# Minibinder against an Mrr domain-containing protein: how single mutations play out

The target is the restriction endonuclease type IV Mrr domain-containing protein from a Candidatus Aenigmatarchaeota archaeon, possibly just one domain of it. The binder is an 86-residue helical minibinder. Everything below, structures and outcomes alike, is computed; nothing has been measured at the bench.

Target sequence: MIDLEKIKQRILAGEEIEEILKEIDWKEFEELVASILEQHDFSCVIHFKFKTKRFYEIDVLAAKNNIILAIDCKKWKRGRYKKTGLKYAVEAQEERVKELKKFLRVNKLLAEKLRLKGKLYFLPLIITWFEEDLLKFNKTFIVPIWKFNQFLLSISDYV

Starting binder sequence: MSSEQEKYAKEFEKLAAEYRADAANVPDEKLYDLAKIVAKATGLPEKTVEKWVSTALGFGKRTLLPAGTVIFTLDVLEEAIEQARQ

Modelled complex:
């Protein structure tokens, strides 16, 4: 859990946002992403691993009302990601979703755990620390964490 | 703290209470406007207080819900005034 009192005192001491954000590692970031999703009534699995032609891992897999979000959480690194790097991340995430679809066709236990029924809508996502210049590529939205609540409130517009 | 500074501290407290009551709908601009009032209340440079607002908003938007981001930013500004009163 984030200690807001400590963060408040560090801000007043003049610390830069980058120094403050280093307290939050990407594992804790993935937990924050899952927490936001659960507030929107998604069921979540963090670091979901599965195998088809090889092993794959999805940082956060979330499900609600036949909508499946496959989320890649991009680590904060000194500044913003370049468009070419984001395009490669999108391609990798979309490959994970392609393989996830294959996996779910044969794995009834996971479908029951996620309460999946009827037609499924798969949405690959990348969640970042900072707003990036690239907001969507192919089928994948690139959403900064501070816009994620609004994105989820409007999720029906994207399926 | 001078009587003039205390006037601005009271103005902040009134606006902060108003914004806390409807926190999810408070735009960033209003928080930057509050920074000007806090600067007058504390005797600190306006840019120093504006930097605190910018950092608090950046942190909150990455880690908190919209209402929580505003509340946290107000908490930072309130603490600045409390420290000036000591």
């Amino acid at each position: 859990m984030i200690d807001l009192e400590k963060i408040k005192q560090r801000i007043l001491a003049g610390e830069e946002i980058e120094e403050i954000l280093k307290e939050i590692d990407w594992k804790e970031f993935e937990e924050l992403v899952a927490s936001i999703l659960e507030q929107h009534d998604f069921s979540c699995v963090i670091h979901f691993k599965f195998k088809t032609k090889r092993f794959y891992e999805i940082d956060v897999l979330a499900a609600k009302n036949n909508i499946i979000l496959a989320i890649d959480c991009k680590k904060w690194k000194r500044g913003r990601y370049k468009k070419t790097g984001l395009k490669y991340a999108v391609e990798a995430q979309e490959e994970r979703v392609k393989e996830l679809k294959k996996f779910l066709r044969v794995n009834k236990l996971l479908a029951e755990k996620l309460r999946l029924k009827g037609k499924l809508y798969f949405l690959p996502l990348i969640i970042t620390w900072f707003e990036e210049d690239l907001l969507k590529f192919n089928k994948t939205f690139i959403v900064p964490i501070w816009k994620f609540n609004q994105f989820l409130l409007s999720i029906s517009d994207y399926v | 703290m001078s009587s003039e500074q205390e006037k601005y501290a009271k103005e902040f407290e009134k606006l902060a209470a108003e914004y806390r009551a409807d926190a999810a709908n408070v735009p960033d601009e209003k928080l930057y406007d509050l920074a000007k009032i806090v600067a007058k209340a504390t005797g600190l440079p306006e840019k120093t207080v504006e930097k605190w607002v910018s950092t608090a908003l950046g942190f909150g938007k990455r880690t908190l819900l919209p209402a929580g981001t505003v509340i946290f930013t107000l908490d930072v500004l309130e603490e600045a005034i409390e420290q000036a009163r000591q």

The starting binder lays its helices 3 and 4 against a largely greasy patch of the target. On helix 3, binder F59 sits among target I2, L4, I7 and I20, while W52 and T55 cover I11 and its neighbors. On helix 4, F72 and V76 lie over the same target helix, touching K8 and I11. Polar contacts frame this core: binder K51 pairs with target E16, and binder E79 pairs with target K8. Each trial below changes the best design so far, which I'll call the baseline.

## Trial 1: A80F

A80F and predicted binding to the target: downward. A80 is a small residue on helix 4 that only grazes target L12. With phenylalanine there, the model no longer settles on a dependable placement, so there are no new contacts to read. A plausible reason is that the bulky ring doesn't fit where a methyl group did. The baseline stays as the starting design.

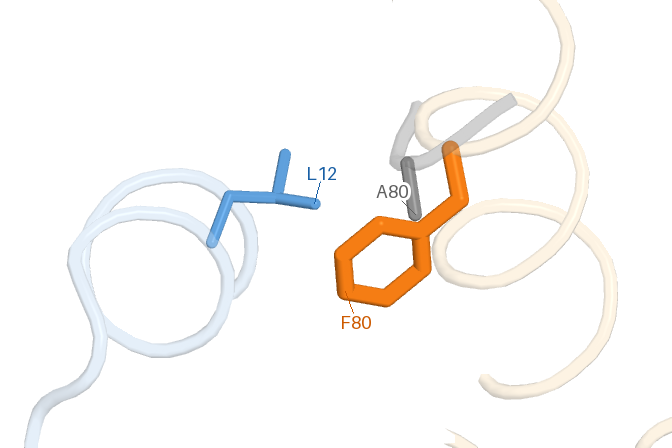
Close-up of A80F near target L12, with the old side chain in gray, the new one in orange and the target's residues in blue. Here and below, any dashes link polar atoms that lie close in one sampled model; a bond that most other predictions lack is treated as absent in the text.

## Trial 2: F72K

The prediction places F72K far below the baseline. F72 is a helix 4 aromatic lying over target L4, I7, K8 and I11. The lysine variant has no reliable modelled pose. The likely problem is swapping a greasy ring for a charged chain on a mostly hydrophobic surface, with target K8 adding like charge nearby. F72 stays.

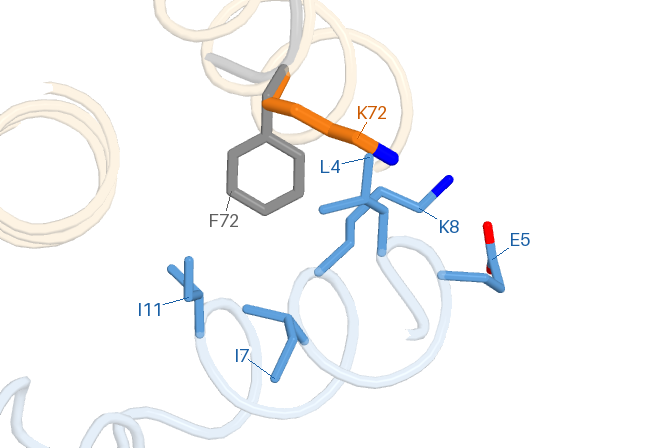
Close-up of F72K, the variant laid onto the earlier design's pose, with target L4, E5, I7, K8 and I11.

## Trial 3: F72E

Status of F72E: predicted affinity strongly diminished versus the baseline. This is the same helix 4 position with the opposite charge, and again the model finds no trustworthy pose. Glutamate could in principle suit target K8, yet the result is as poor as with lysine. That suggests the missing hydrophobic ring matters more than the sign of the charge. F72 stays again.

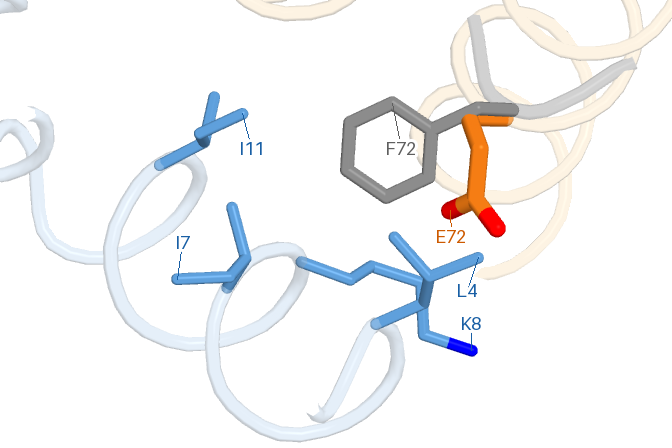
Close-up of F72E, the variant laid onto the earlier design's pose, with target L4, I7, K8 and I11.

## Trial 4: K51R

The binder bearing K51R is predicted to engage the target about as tightly as the baseline does. K51 on helix 3 forms a salt bridge with target E16, and R51 forms it too. Keeping the positive charge probably explains the flat result. Nearby, binder L65 trades target N149 for I36, and T63 loses L32. The mutation isn't carried forward.

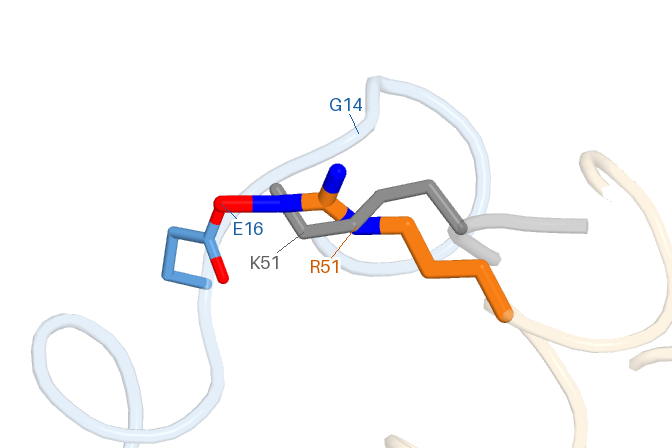
Close-up of K51R, with target G14 and E16.

## Trial 5: K61Q

Let's talk about K61Q: it is predicted to help binding to the target. K61 is on helix 3, just brushing target I145 and W146, and Q61 does no more than that. Elsewhere, binder L65 loses target N149, and binder R62 comes close to target R78, a like-charge pairing. None of this accounts for the gain, so the contacts leave it unexplained. K61Q joins the baseline.

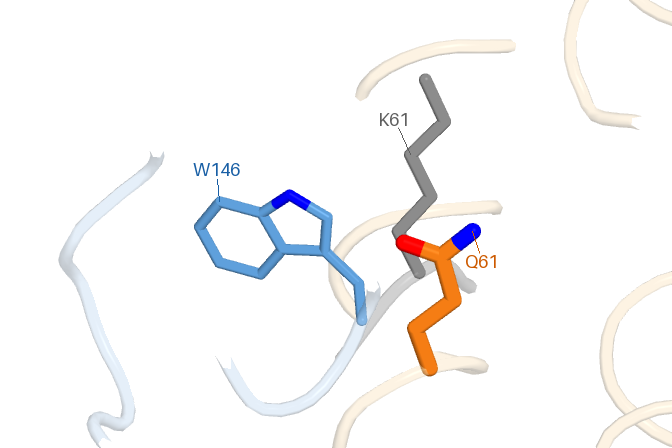
Close-up of K61Q, with target W146.

## Trial 6: W52S

If the binder undergoes W52S, its complex with the target is expected to form less readily. W52 on helix 3 packs against target I11 and L12, and its side chain hydrogen-bonds to the backbone of I11. S52 loses that bond and only skims the two residues. Serine is small and polar, so it probably can't replace the indole's hydrophobic cover. The baseline keeps W52.

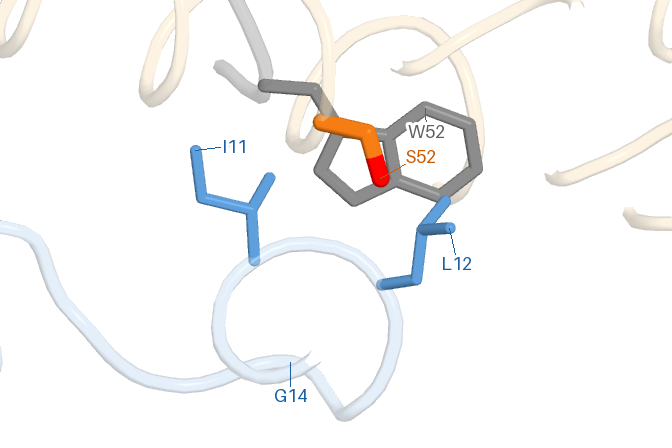
Close-up of W52S, with target I11, L12 and G14.

## Trial 7: L64M

L64M and predicted binding to the target: downward. L64 sits in the loop after helix 3, lightly touching target L4. M64 actually packs more fully on L4, so local contact doesn't explain the loss. Binder E79 also ends up near target E5, an unfavorable like-charge approach, though whether that drives the result is unclear. L64 stays.

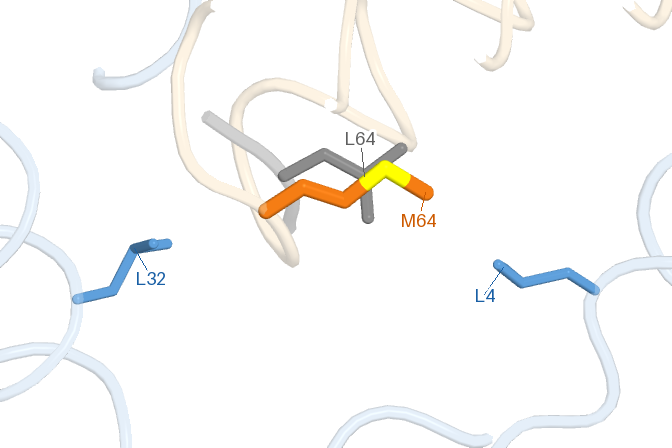
Close-up of L64M, with target L4 and L32.

## Trial 8: G58I

The prediction places G58I above the baseline. G58 is on helix 3 and has no side chain to offer, so it barely meets target I17. I58 packs on target L21 and I36, and the whole pose shifts. Binder D28 and Y32 on helix 2 now hydrogen-bond to target N149, while K51 gives up its salt bridge with E16. The added hydrophobic contact is a reasonable explanation, but the shift means it may not be the only one. G58I is carried forward.

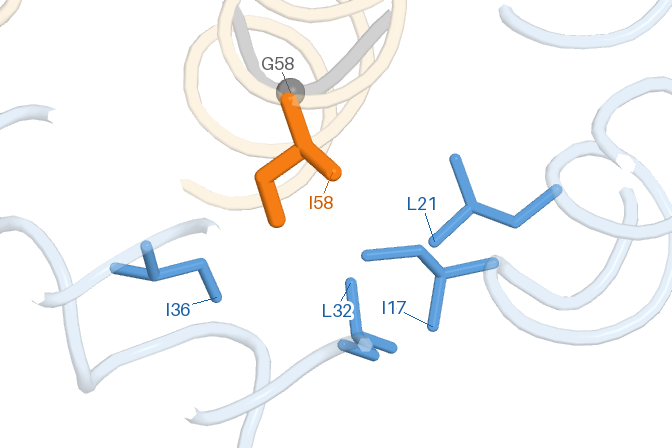
Close-up of G58I, the old binder laid onto the new pose, with target I17, L21, L32 and I36.

## Trial 9: E29D

Status of E29D: predicted affinity about level with the baseline. E29 on helix 2 packs against target L153. D29 keeps the charge on a shorter side chain and only just reaches that leucine. Since losing most of this contact costs little, it probably contributes little. The baseline keeps E29.

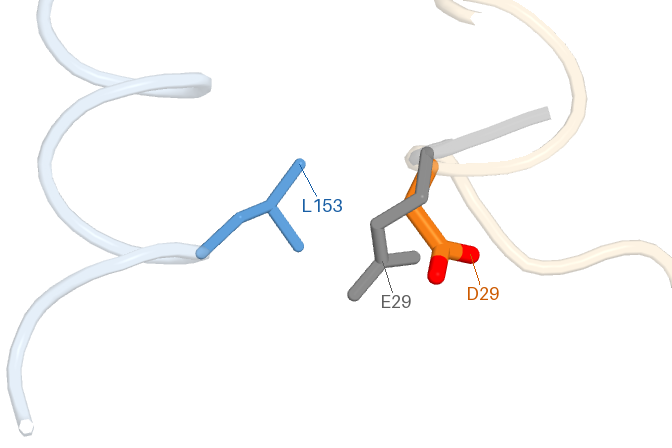
Close-up of E29D, with target L153.

## Trial 10: E79G

The binder bearing E79G is predicted to engage the target more tightly than the baseline does. That's a surprise on paper: E79 on helix 4 has a salt bridge with target K8 and packs on L12, and G79 keeps only a faint touch on L12. Elsewhere, binder F59 gains target L21 and Q83 gains a hydrogen bond to the backbone of L12, but W52 loses its bond to I11. The contacts don't clearly settle why the trade pays. E79G joins the baseline.

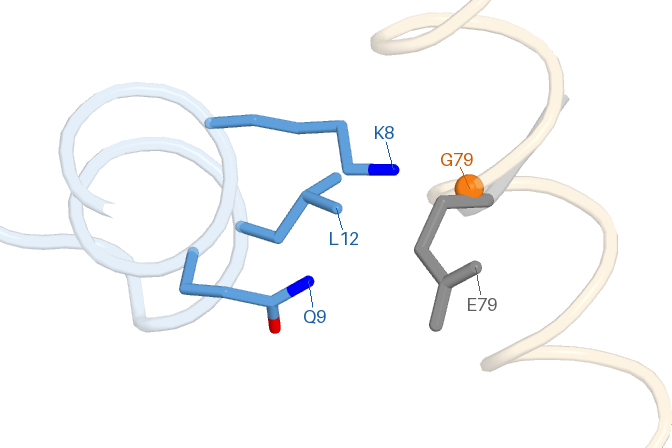
Close-up of E79G, with target K8, Q9 and L12.

## Trial 11: Y32P

Let's talk about Y32P: it is predicted to hurt binding to the target badly. Y32 on helix 2 hydrogen-bonds to target N149 and packs on Q150 and L153. P32 has no steady contact with the target, and neighboring D28 loses N149 and L153 as well. Proline tends to disrupt helices, which would fit losses spreading beyond the mutated residue. Y32 stays.

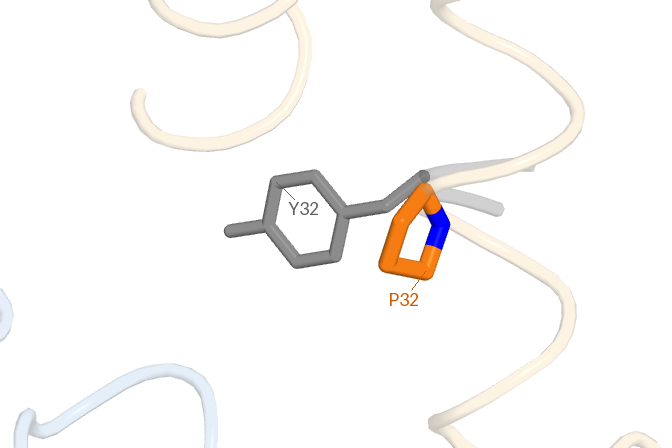
Close-up of Y32P, the old binder laid onto the new pose, with no target residue close enough to be drawn.

## Trial 12: V76L

If the binder undergoes V76L, its complex with the target is expected to form much more readily. V76 on helix 4 packs on target K8 and I11. L76 keeps both and adds L12, while binder F59 regains L4. There are costs: R62 drops a salt bridge with target E31, and F72 loses I7. The slightly longer hydrophobic side chain probably fills the surface better. V76L is carried forward.

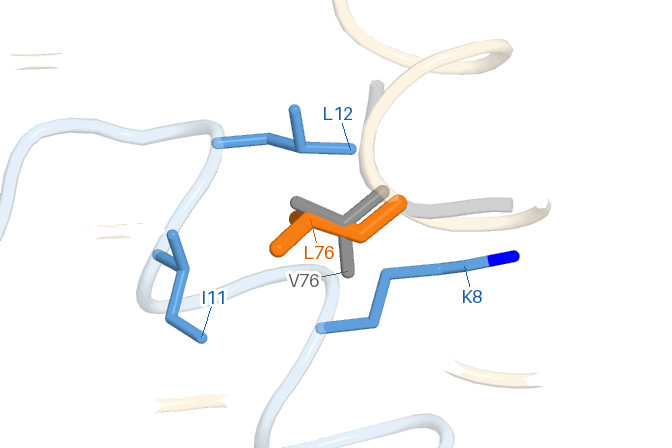
Close-up of V76L, with target K8, I11 and L12.

## Trial 13: E50Y

E50Y and predicted binding to the target: essentially no change. E50 on helix 3 only brushes target W146 and Q150. Y50 packs properly on Q150, yet gains nothing overall, so extra contact at this spot seems to be worth little. The baseline keeps E50.

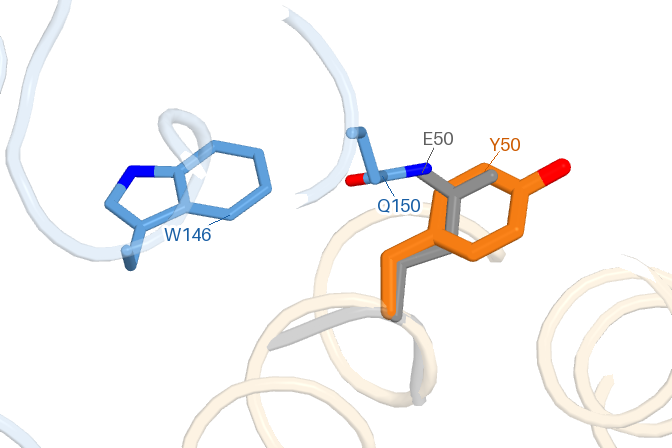
Close-up of E50Y, with target W146 and Q150.

## Trial 14: L64Y

The prediction places L64Y far below the baseline. Both L64 and Y64 pack on target L4, so the direct contact survives. What goes missing is around it: binder I58 loses target L32, and T63 loses I2. A bulkier, more polar side chain in this loop may be disturbing its neighbors. L64 stays.

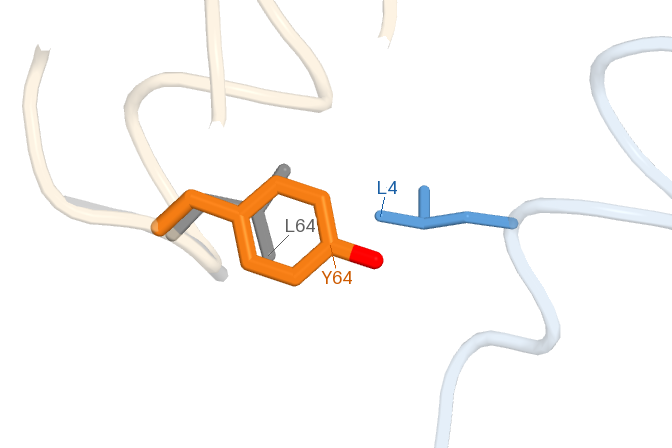
Close-up of L64Y, with target L4.

## Trial 15: Q61T

Status of Q61T: predicted affinity diminished versus the baseline. In the current pose, Q61 on helix 3 packs on target Q39 and its side chain hydrogen-bonds to the backbone of S35. T61 keeps Q39 but loses that bond, probably because threonine is shorter. Binder R62 regains its salt bridge with target E31, which evidently isn't enough to compensate. Q61 stays.

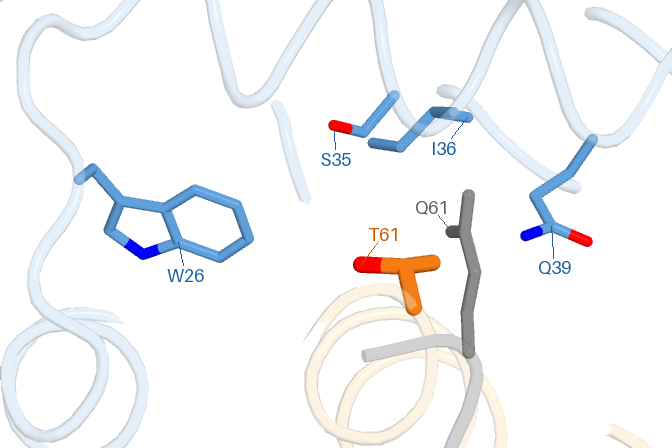
Close-up of Q61T, with target W26, S35, I36 and Q39.

## The final design

The best design is the baseline left by V76L, carrying K61Q + G58I + E79G + V76L. It is predicted to bind far better than the starting design, with a confident modelled interface.

Final binder sequence: MSSEQEKYAKEFEKLAAEYRADAANVPDEKLYDLAKIVAKATGLPEKTVEKWVSTALIFGQRTLLPAGTVIFTLDLLEGAIEQARQ

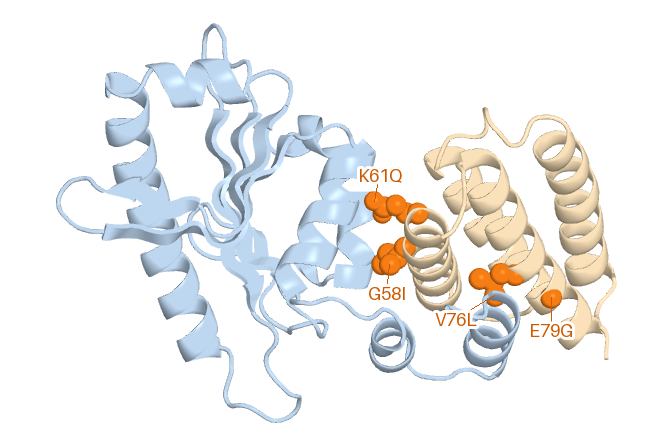
The whole final complex, with the target in pale blue, the binder in pale orange and the side chains that differ from the start as orange spheres.

## What this target wants from a binder

The predictions favor a hydrophobic core on binder helices 3 and 4, set against target L4, I11, L12, L21 and their neighbors. Position 72 wants an aromatic over L4 and K8; a charge of either sign is predicted to be ruinous. Position 52 wants its tryptophan rather than a small polar residue. Position 76 favors leucine over valine, and position 58 favors isoleucine over glycine, though that gain comes with a shifted pose.

Around the core, the needs are more specific. Position 61 favors glutamine over both lysine and threonine, and in the final pose it bonds to the backbone of S35. Position 32 wants its tyrosine, which reaches N149, Q150 and L153; avoid proline inside that helix. Position 64 is best left as leucine, since methionine and tyrosine both lose ground despite touching L4.

Don't count contacts and stop there. Glycine is favored at 79 even though it gives up a salt bridge with K8, and better packing at position 50 brings no predicted gain. Swapping lysine for arginine at 51, or glutamate for aspartate at 29, changes little. At position 80, avoid a bulky aromatic.